The binder covered a mostly helical surface on a tail assembly chaperone from metagenomes, reaching onto neighboring loops and strands. The site combined exposed hydrophobic side chains and backbone with several charged residues.

Target sequence: MRKIKIEKWKSKVPKYDEGKIVGTEDKDEDLLIAFNVLIANKKPEEMPRGLDKFRTFGRLSKAFEKADETGFLELEEADYKFLKDSIEKDVPASWGMNANIMKAMEEFLDAKAEE

Starting 71-residue minibinder: SKSYARQIAEKLARKERKKIEDIDVDVFIDLLEEELDKAGDDEEAIEELIMAFWWYIRLRSYRVARPYLRQ

Predicted complex (target, then binder):
């Protein structure tokens, strides 16, 4: 079991009025949102192929939902290793330009096993 | 006009009377596993069901990510 504290920071996002950007507004951002942005930008053919991955992503989805409520992402060892390996292989360049994402990612990658 | 994988995901969503991205993940997996049982050894059908799952996962993530995406 790995238990990762999910910390929020402010991110400036576009503010829209009638389909036009009229400025920015602050929204809470965290590592969970960063992971969702990563997945949202992938094409389906870039995703893992194994049938065993359905339940892995099901568990990850549930863990993300729980973390939104508790502030902690709790992952069994196999799911943590899957997510860690996926991140280490394909870190977007845009993450390197975001100090908050980089800090949160490093804390995720350095999380210690707990019982 | 739409990929076969997307059509499968939309068909399953209509059974639940929800938008694709609002369906609970375990429910969607159960529906896909039912379709996988029907597909048997049909490798093309199995591949399309796998792609339907990822289409669904991507749409769920997009719902969360949309305010943070830069055009």
């Amino acid at each position: 079991m790995r238990k990762i504290k999910i910390e929020k920071w402010k991110s400036k996002v576009p503010k829209y009025d009638e389909g036009k950007i009229v400025g920015t507004e602050d929204k809470d951002e965290d590592l969970l949102i960063a992971f969702n942005v990563l997945i949202a930008n992938k094409k389906p053919e870039e995703m893992p192929r194994g049938l065993d991955k359905f339940r892995t992503f099901g568990r990850l989805s549930k863990a993300f939902e729980k973390a939104d409520e508790t502030g902690f992402l709790e992952l069994e060892e196999a799911d943590y290793k899957f997510l860690k390996d996926s991140i280490e292989k394909d870190v977007p360049a845009s993450w390197g330009m975001n100090a908050n994402i980089m800090k949160a990612m490093e804390e995720f990658l350095d999380a210690k096993a707990e019982e | 006009s739409k990929s076969y994988a997307r059509q499968i995901a939309e068909k399953l969503a209509r059974k639940e009377r929800k938008k694709i991205e609002d369906i609970d993940v375990d429910v969607f997996i159960d529906l896909l596993e039912e379709e996988l049982d029907k597909a048997g050894d049909d490798e093309e059908a199995i591949e399309e069901l796998i792609m339907a799952f990822w289409w669904y996962i991507r749409l769920r993530s997009y719902r969360v990510a949309r305010p943070y995406l830069r055009q």

The binder's second helix lay against target Leu51, Phe54, Arg55 and Lys62. Its third ran from the target's Pro44–Arg49 loop, past Phe57 and Asn36, to the strands bearing Val13 and Lys27. All structures and binding outcomes here were computed, and none was measured. Each candidate carried two swaps and was compared with the reference, the best design up to that point.

## Candidate 1: W54F and S61A

Both swaps lay in the third helix. Binder Trp54 had nestled among target Pro44, Met47, Pro48, Lys53 and Phe57, hydrogen-bonding to the Pro48 backbone. Binder Ser61 had hydrogen-bonded to target Asn36 and touched Ile39 and Ala40.

Modelled with the target, this candidate seemed a weaker binder. Both hydrogen bonds disappeared, along with the Pro44 contact and two salt bridges to target Arg55. Phenylalanine is smaller than tryptophan and has no ring NH, a plausible cost, although the paired swaps left the cause open.

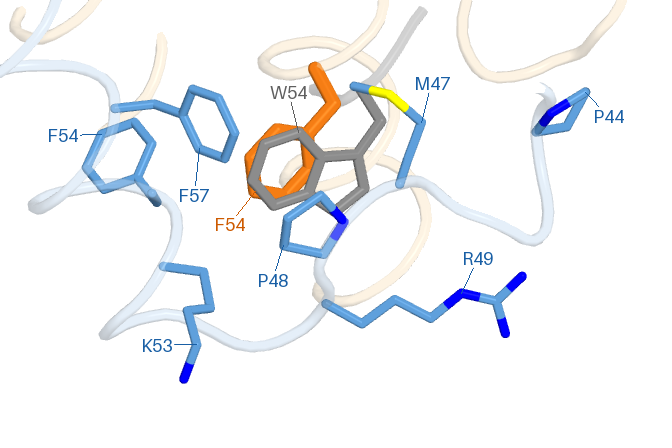
W54F beside target Pro44, Met47, Pro48 and Phe57, with the old side chain gray, the new one orange and target residues blue. Dashes in these pictures mark polar contacts in a single prediction; the text counts only contacts that most of the models share.

## Candidate 2: S61A and Y62R

S61A was paired here with a swap of neighboring binder Tyr62, which had touched only target Ala40.

Predicted binding was preserved. Binder Ala61 kept the serine's packing without its hydrogen bond, and Arg62 still reached Ala40. That bond therefore looked dispensable, pointing to W54F as the likelier problem in candidate 1.

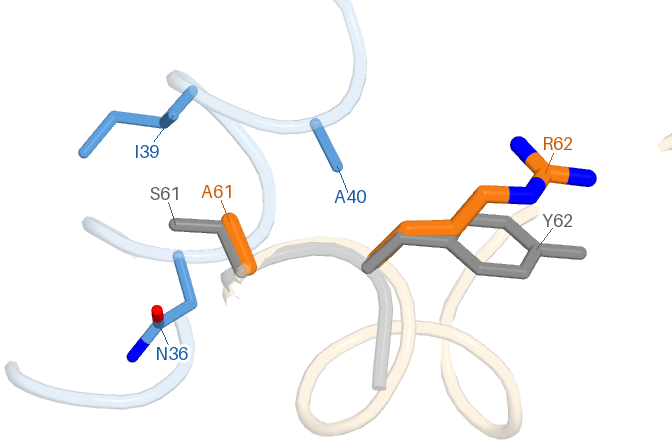
S61A and Y62R beside target Asn36, Ile39 and Ala40.

## Candidate 3: W54F and Y68F

The Trp54 swap returned alongside one at the end of the third helix. There, binder Tyr68 had rested on target Val13, Lys27, Asp28, Glu29 and Ile33, with a hydrogen bond to the Asp28 backbone.

The pair shifted predicted binding unfavorably. Binder Phe68 lost Asp28 but kept the other neighbors, while position 54 again lost Pro44 and the bond to Pro48. The repetition cast more suspicion on W54F and left Y68F unresolved.

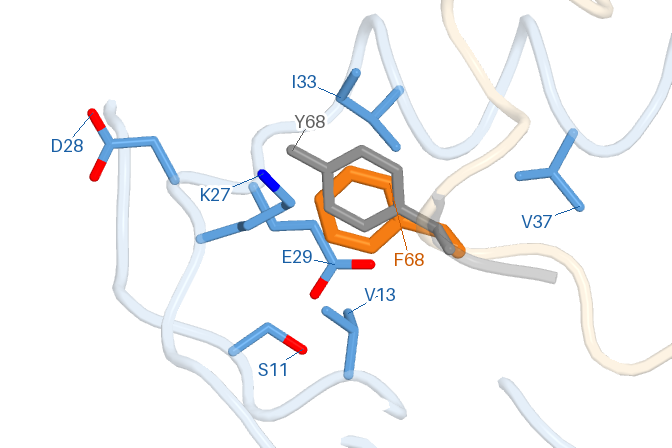
Y68F among target Val13, Lys27, Asp28, Glu29 and Ile33.

## Candidate 4: I29H and A65I

Binder Ile29, in the second helix, had leaned on target Phe54 and Arg55. Ala65, in the third, had sat against target Asn36 and Val37.

These swaps weakened the modelled interaction. Binder His29 gained a hydrogen bond to the target's Phe54 backbone, and Ile65 kept the alanine's partners. However, binder Asp24 and Val25 lost target Lys62, and binder Asp26 came near the like-charged target Glu65. Disturbed neighbors may have outweighed the new bond.

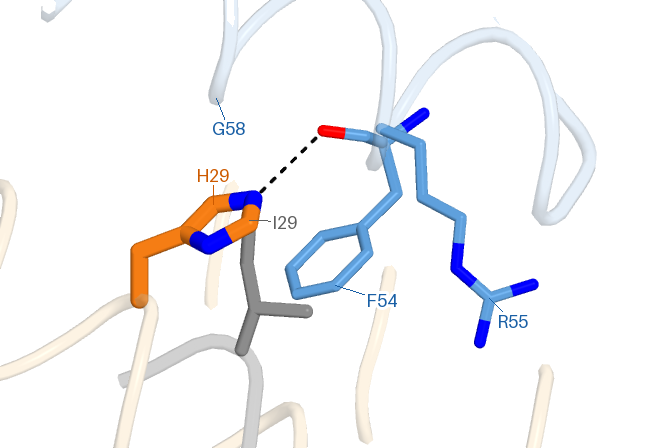
I29H beside target Phe54, Arg55 and Gly58.

## Candidate 5: Y68W and R70Y

Tryptophan replaced binder Tyr68 at its site between target Val13 and Ile33. Tyrosine replaced Arg70, a tail residue with no lasting target contact.

Predicted affinity fell sharply, and the binder shifted position. Its Trp68 touched only target Val13, Tyr70 found Val37, and Leu36 and Ile50 lost target Leu51. The larger ring may not have fitted the tyrosine's site, though R70Y could also have contributed.

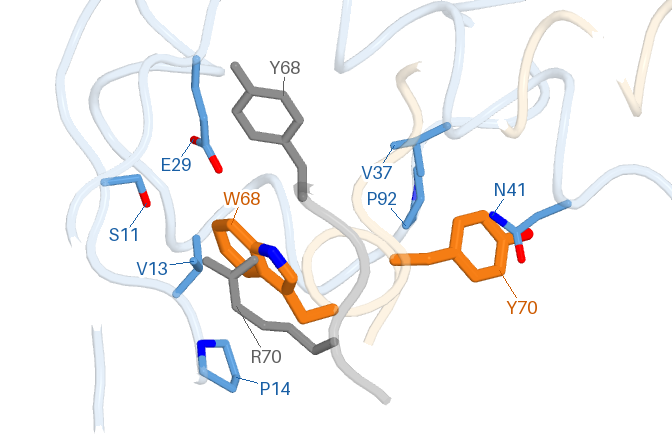
Y68W and R70Y near target Val13, Glu29 and Val37, with the old binder laid onto the new pose.

## Candidate 6: E47D and Y68K

Binder Glu47, early in the third helix, had formed a salt bridge with target Arg49. It was shortened to aspartate, while the broadly packed Tyr68 became lysine.

Computed binding was likely worse than the reference's. Binder Asp47 kept the bridge, but Lys68 touched only target Ile33. A flexible, charged chain probably made a poor substitute for a flat ring, although the aspartate was not tested alone.

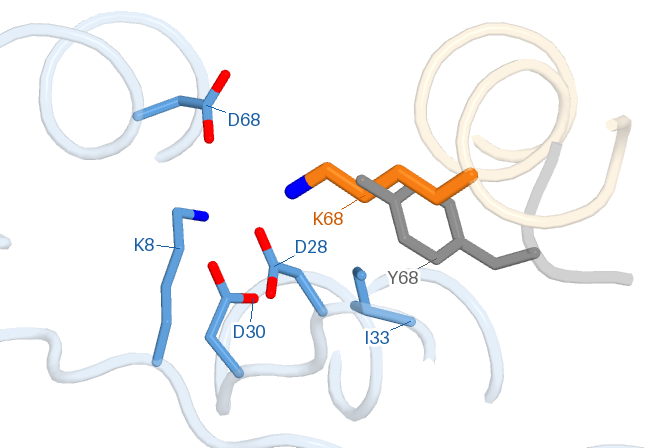
Y68K near target Asp28, Asp30 and Ile33, with the old binder laid onto the new pose.

## Candidate 7: F53V and R58D

Midway along the third helix, binder Phe53 had met the rings of target Phe54 and Phe57. Binder Arg58 had hydrogen-bonded to the backbone of target Ala40 and Lys42.

This candidate appeared a far weaker binder, and the model could not place it reliably. No new contacts could be read. Valine offers less surface to aromatic neighbors, and aspartate cannot donate hydrogen bonds to backbone carbonyls, so either swap could have been responsible.

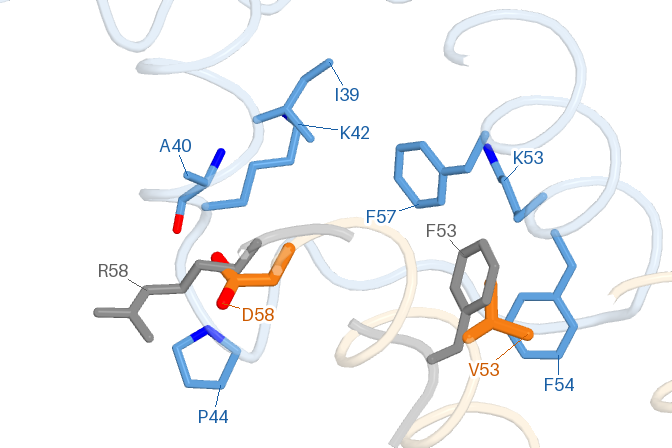
F53V and R58D with target Ala40, Lys42, Phe54 and Phe57.

## Candidate 8: M51R and S61L

Binder Met51 had lain against target Pro44 and Glu45, and binder Ser61 against target Asn36, Ile39 and Ala40.

Predicted binding was essentially unchanged, although the pose moved. Binder Arg51 only grazed Pro44. Leu61 hydrogen-bonded to Asn36 through its backbone and reached the target's Ser61 and Phe64, while some second-helix contacts were lost. Both positions seemed tolerant, though gains may have offset losses.

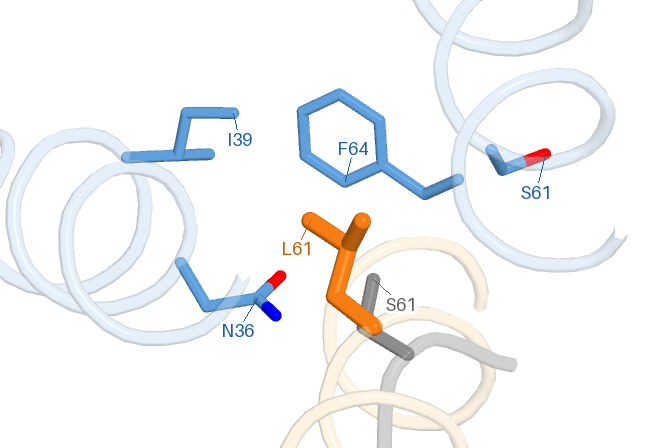
S61L among target Asn36, Ile39, Ser61 and Phe64, with the old binder laid onto the new pose.

## Candidate 9: D24Y and D26Y

Around the start of the second helix, binder Asp24 and Asp26 had formed salt bridges with target Lys62 and Arg55, respectively.

The swaps moved predicted binding steeply downward, leaving no trustworthy pose. Removing two negative charges opposite a basic patch, while adding two bulky rings, was a plausible cause. The effect could not be assigned to either position.

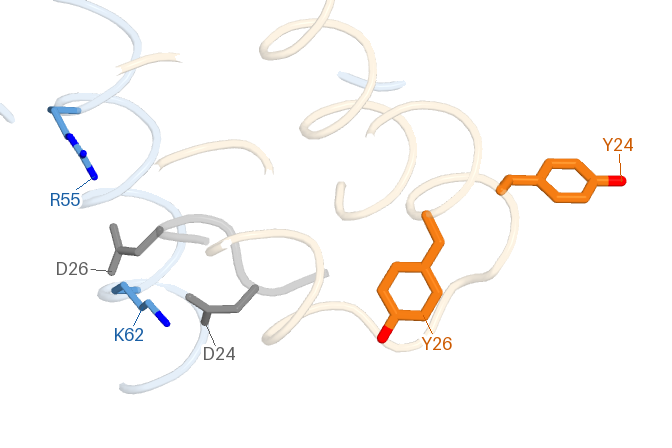
D24Y and D26Y near target Arg55 and Lys62, with the variant laid onto the earlier design's pose.

## Candidate 10: F53Y and Y68L

Binder Phe53, which had faced target Phe54 and Phe57, gained a hydroxyl. Tyr68, which had spanned target Val13 to Ile33, exchanged its ring for a branched chain.

The modelled interaction weakened greatly, and the binder's placement was uncertain. Burying a hydroxyl against hydrophobic rings can be costly, and leucine may have covered the strands poorly, but no dependable contacts were available to test either idea.

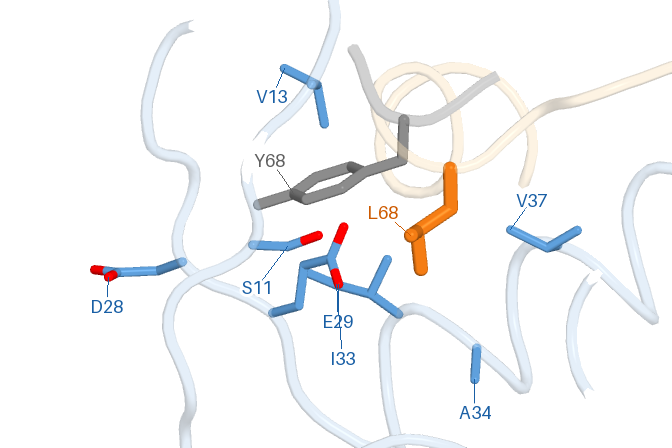
Y68L with target Val13, Asp28, Glu29 and Ile33.

## Candidate 11: D26E and I50H

Binder Asp26 had paired with target Arg55. Ile50, in the third helix, had made hydrophobic contact with target Leu51 and Phe54.

Predicted affinity increased, and this candidate became the reference. Binder Glu26 lay against target Lys62 instead, and His50 touched target Arg49 and Phe54. Binder Glu33 also gained target Leu51, and Trp54 exchanged target Lys53 for Phe54. A polar ring may have suited this border between loop and hydrophobic patch, but neither swap was isolated.

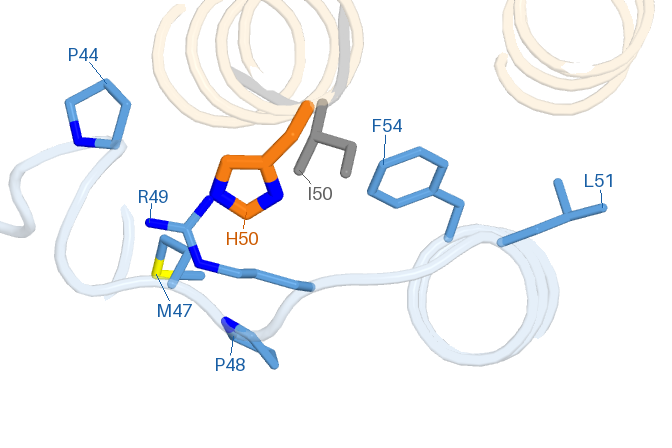
I50H among target Pro48, Arg49, Leu51 and Phe54.

## Candidate 12: E26F and M51I

In the new reference, binder Glu26 had rested on target Lys62, and Met51 on Pro44 and Glu45.

Computed binding was likely equal to the reference's. Binder Phe26 spread over target Gly58, Arg59 and Lys62, while Ile51 only brushed the methionine's partners. Position 26 apparently accepted a ring and needed no charge, which made the loss of Asp24 a stronger suspect in candidate 9.

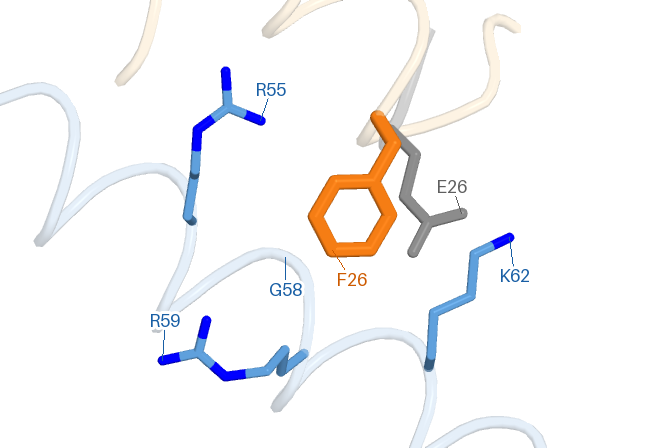
E26F beside target Arg55, Gly58, Arg59 and Lys62.

## Candidate 13: L32V and Y68F

Binder Leu32, in the second helix, had touched target Phe54. Tyr68 still held its strand contacts and its bond to the target's Asp28 backbone.

The modelled candidate seemed a stronger binder and became the reference, carrying both swaps forward. Binder Val32 kept target Phe54, and Phe68 rested on Val13, Glu29 and Ile33. Binder His50 gained a hydrogen bond to the Pro44 backbone and Leu69 reached Ala40, though Phe53 lost Phe57. Slight resettling may have helped, with credit to either swap uncertain. The tyrosine hydroxyl appeared unnecessary.

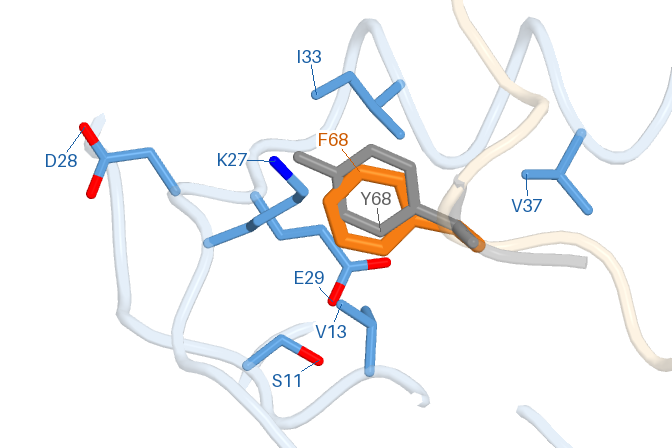
Y68F among target Val13, Lys27, Glu29 and Ile33.

## Candidate 14: K2Y and S61A

Binder Lys2, in the opening loop, had made no persistent target contact. Binder Ser61 had retained its hydrogen bond to target Asn36.

Predicted binding stayed level. Binder Tyr2 reached target Pro44, and Ala61 again kept its packing without the bond. The added peripheral contact seemed to contribute little.

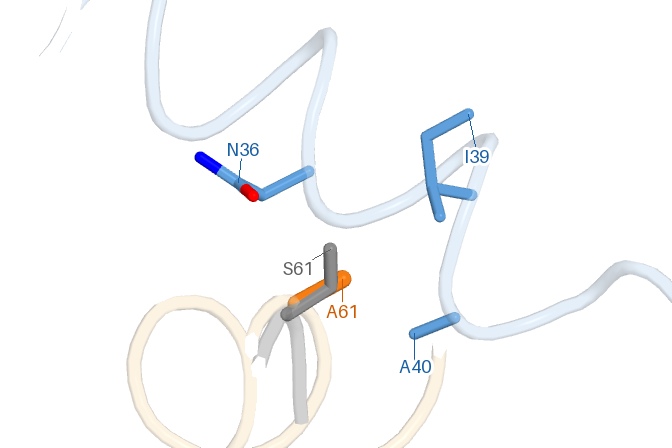
S61A beside target Asn36, Ile39 and Ala40.

## Candidate 15: E26S and V64I

Binder Glu26 had touched target Lys62, while Val64, late in the third helix, had touched target Asn36.

The pair left predicted binding about where it was. Binder Ser26 scarcely reached Lys62, Ile64 found no new partner, and Ile29 lost target Phe54. Tolerance of both small and large residues at position 26 hinted that I50H had mattered more in candidate 11.

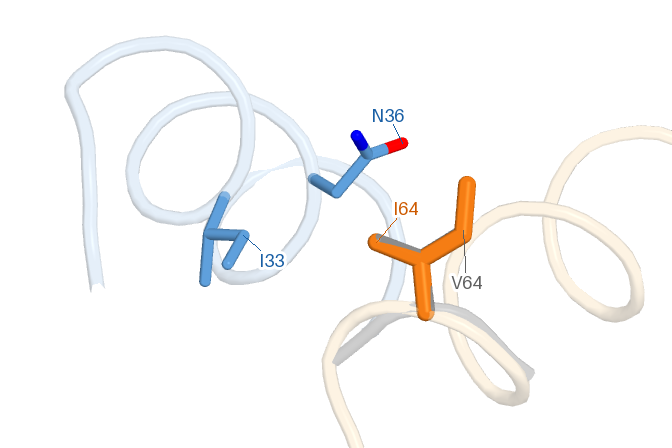
V64I beside target Ile33 and Asn36.

## Candidate 16: E47D and W54F

Binder Glu47 had bridged to target Arg49. Trp54 had touched target Pro44, Met47, Pro48, Phe54 and Phe57, still bonding to the Pro48 backbone.

The modelled interaction weakened. Binder Asp47 kept its bridge, but the new phenylalanine moved toward target Lys42 and Lys43, leaving Pro48 and both target rings. Binder His50 and Arg58 each lost a backbone hydrogen bond to the target. Tryptophan probably helped organize this loop's contacts, although E47D had also appeared only in weaker candidates.

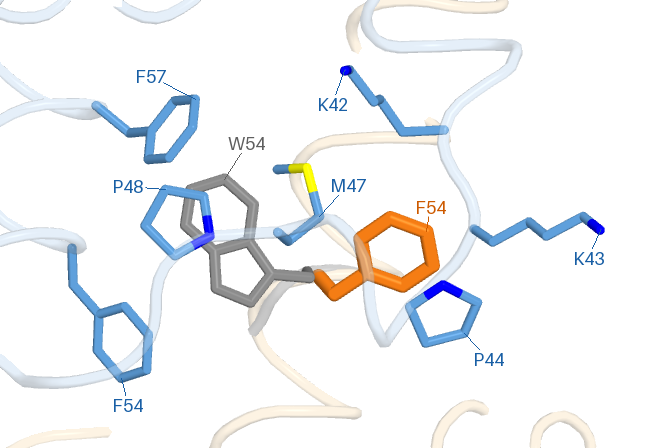
W54F among target Lys42, Lys43, Pro44, Met47 and Pro48.

## The best design and what the target favored

Candidate 13 was the best overall, carrying D26E, L32V, I50H and Y68F. It had a confidently modelled interface and was predicted to bind better than the starting design.

Final sequence: SKSYARQIAEKLARKERKKIEDIDVEVFIDLVEEELDKAGDDEEAIEELHMAFWWYIRLRSYRVARPFLRQ

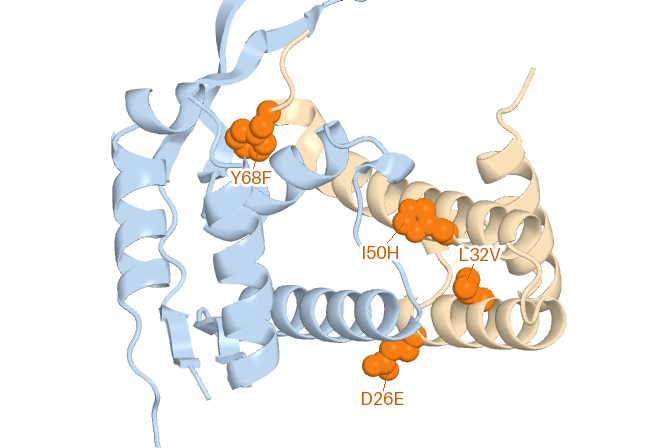
The whole final complex, with the target pale blue, the binder pale orange and side chains that differ from the start as orange spheres.

The predictions favored tryptophan at binder position 54, filling the space between the target's Pro44–Pro48 loop and Phe57 while bonding to backbone. Around it, the best design kept His50 and Arg58 as further backbone partners, with Ile29, Val32 and Phe53 covering target Phe54. Position 68 did best with a six-membered aromatic ring over target Val13 and Ile33, with no need for a hydroxyl. Acidic binder residues at 24, 30, 33 and 47 complemented target Lys62, Arg55 and Arg49, while binder Arg60 paired with target Glu65.

Binder positions 26, 51 and 61 tolerated varied side chains, and extra contacts there brought no clear predicted gain. Although paired swaps limited every attribution, the predictions argued against shrinking Trp54, putting tryptophan, lysine or leucine at 68, replacing Phe53 or Arg58, combining I29H with A65I, or stripping both acids from the start of the second helix.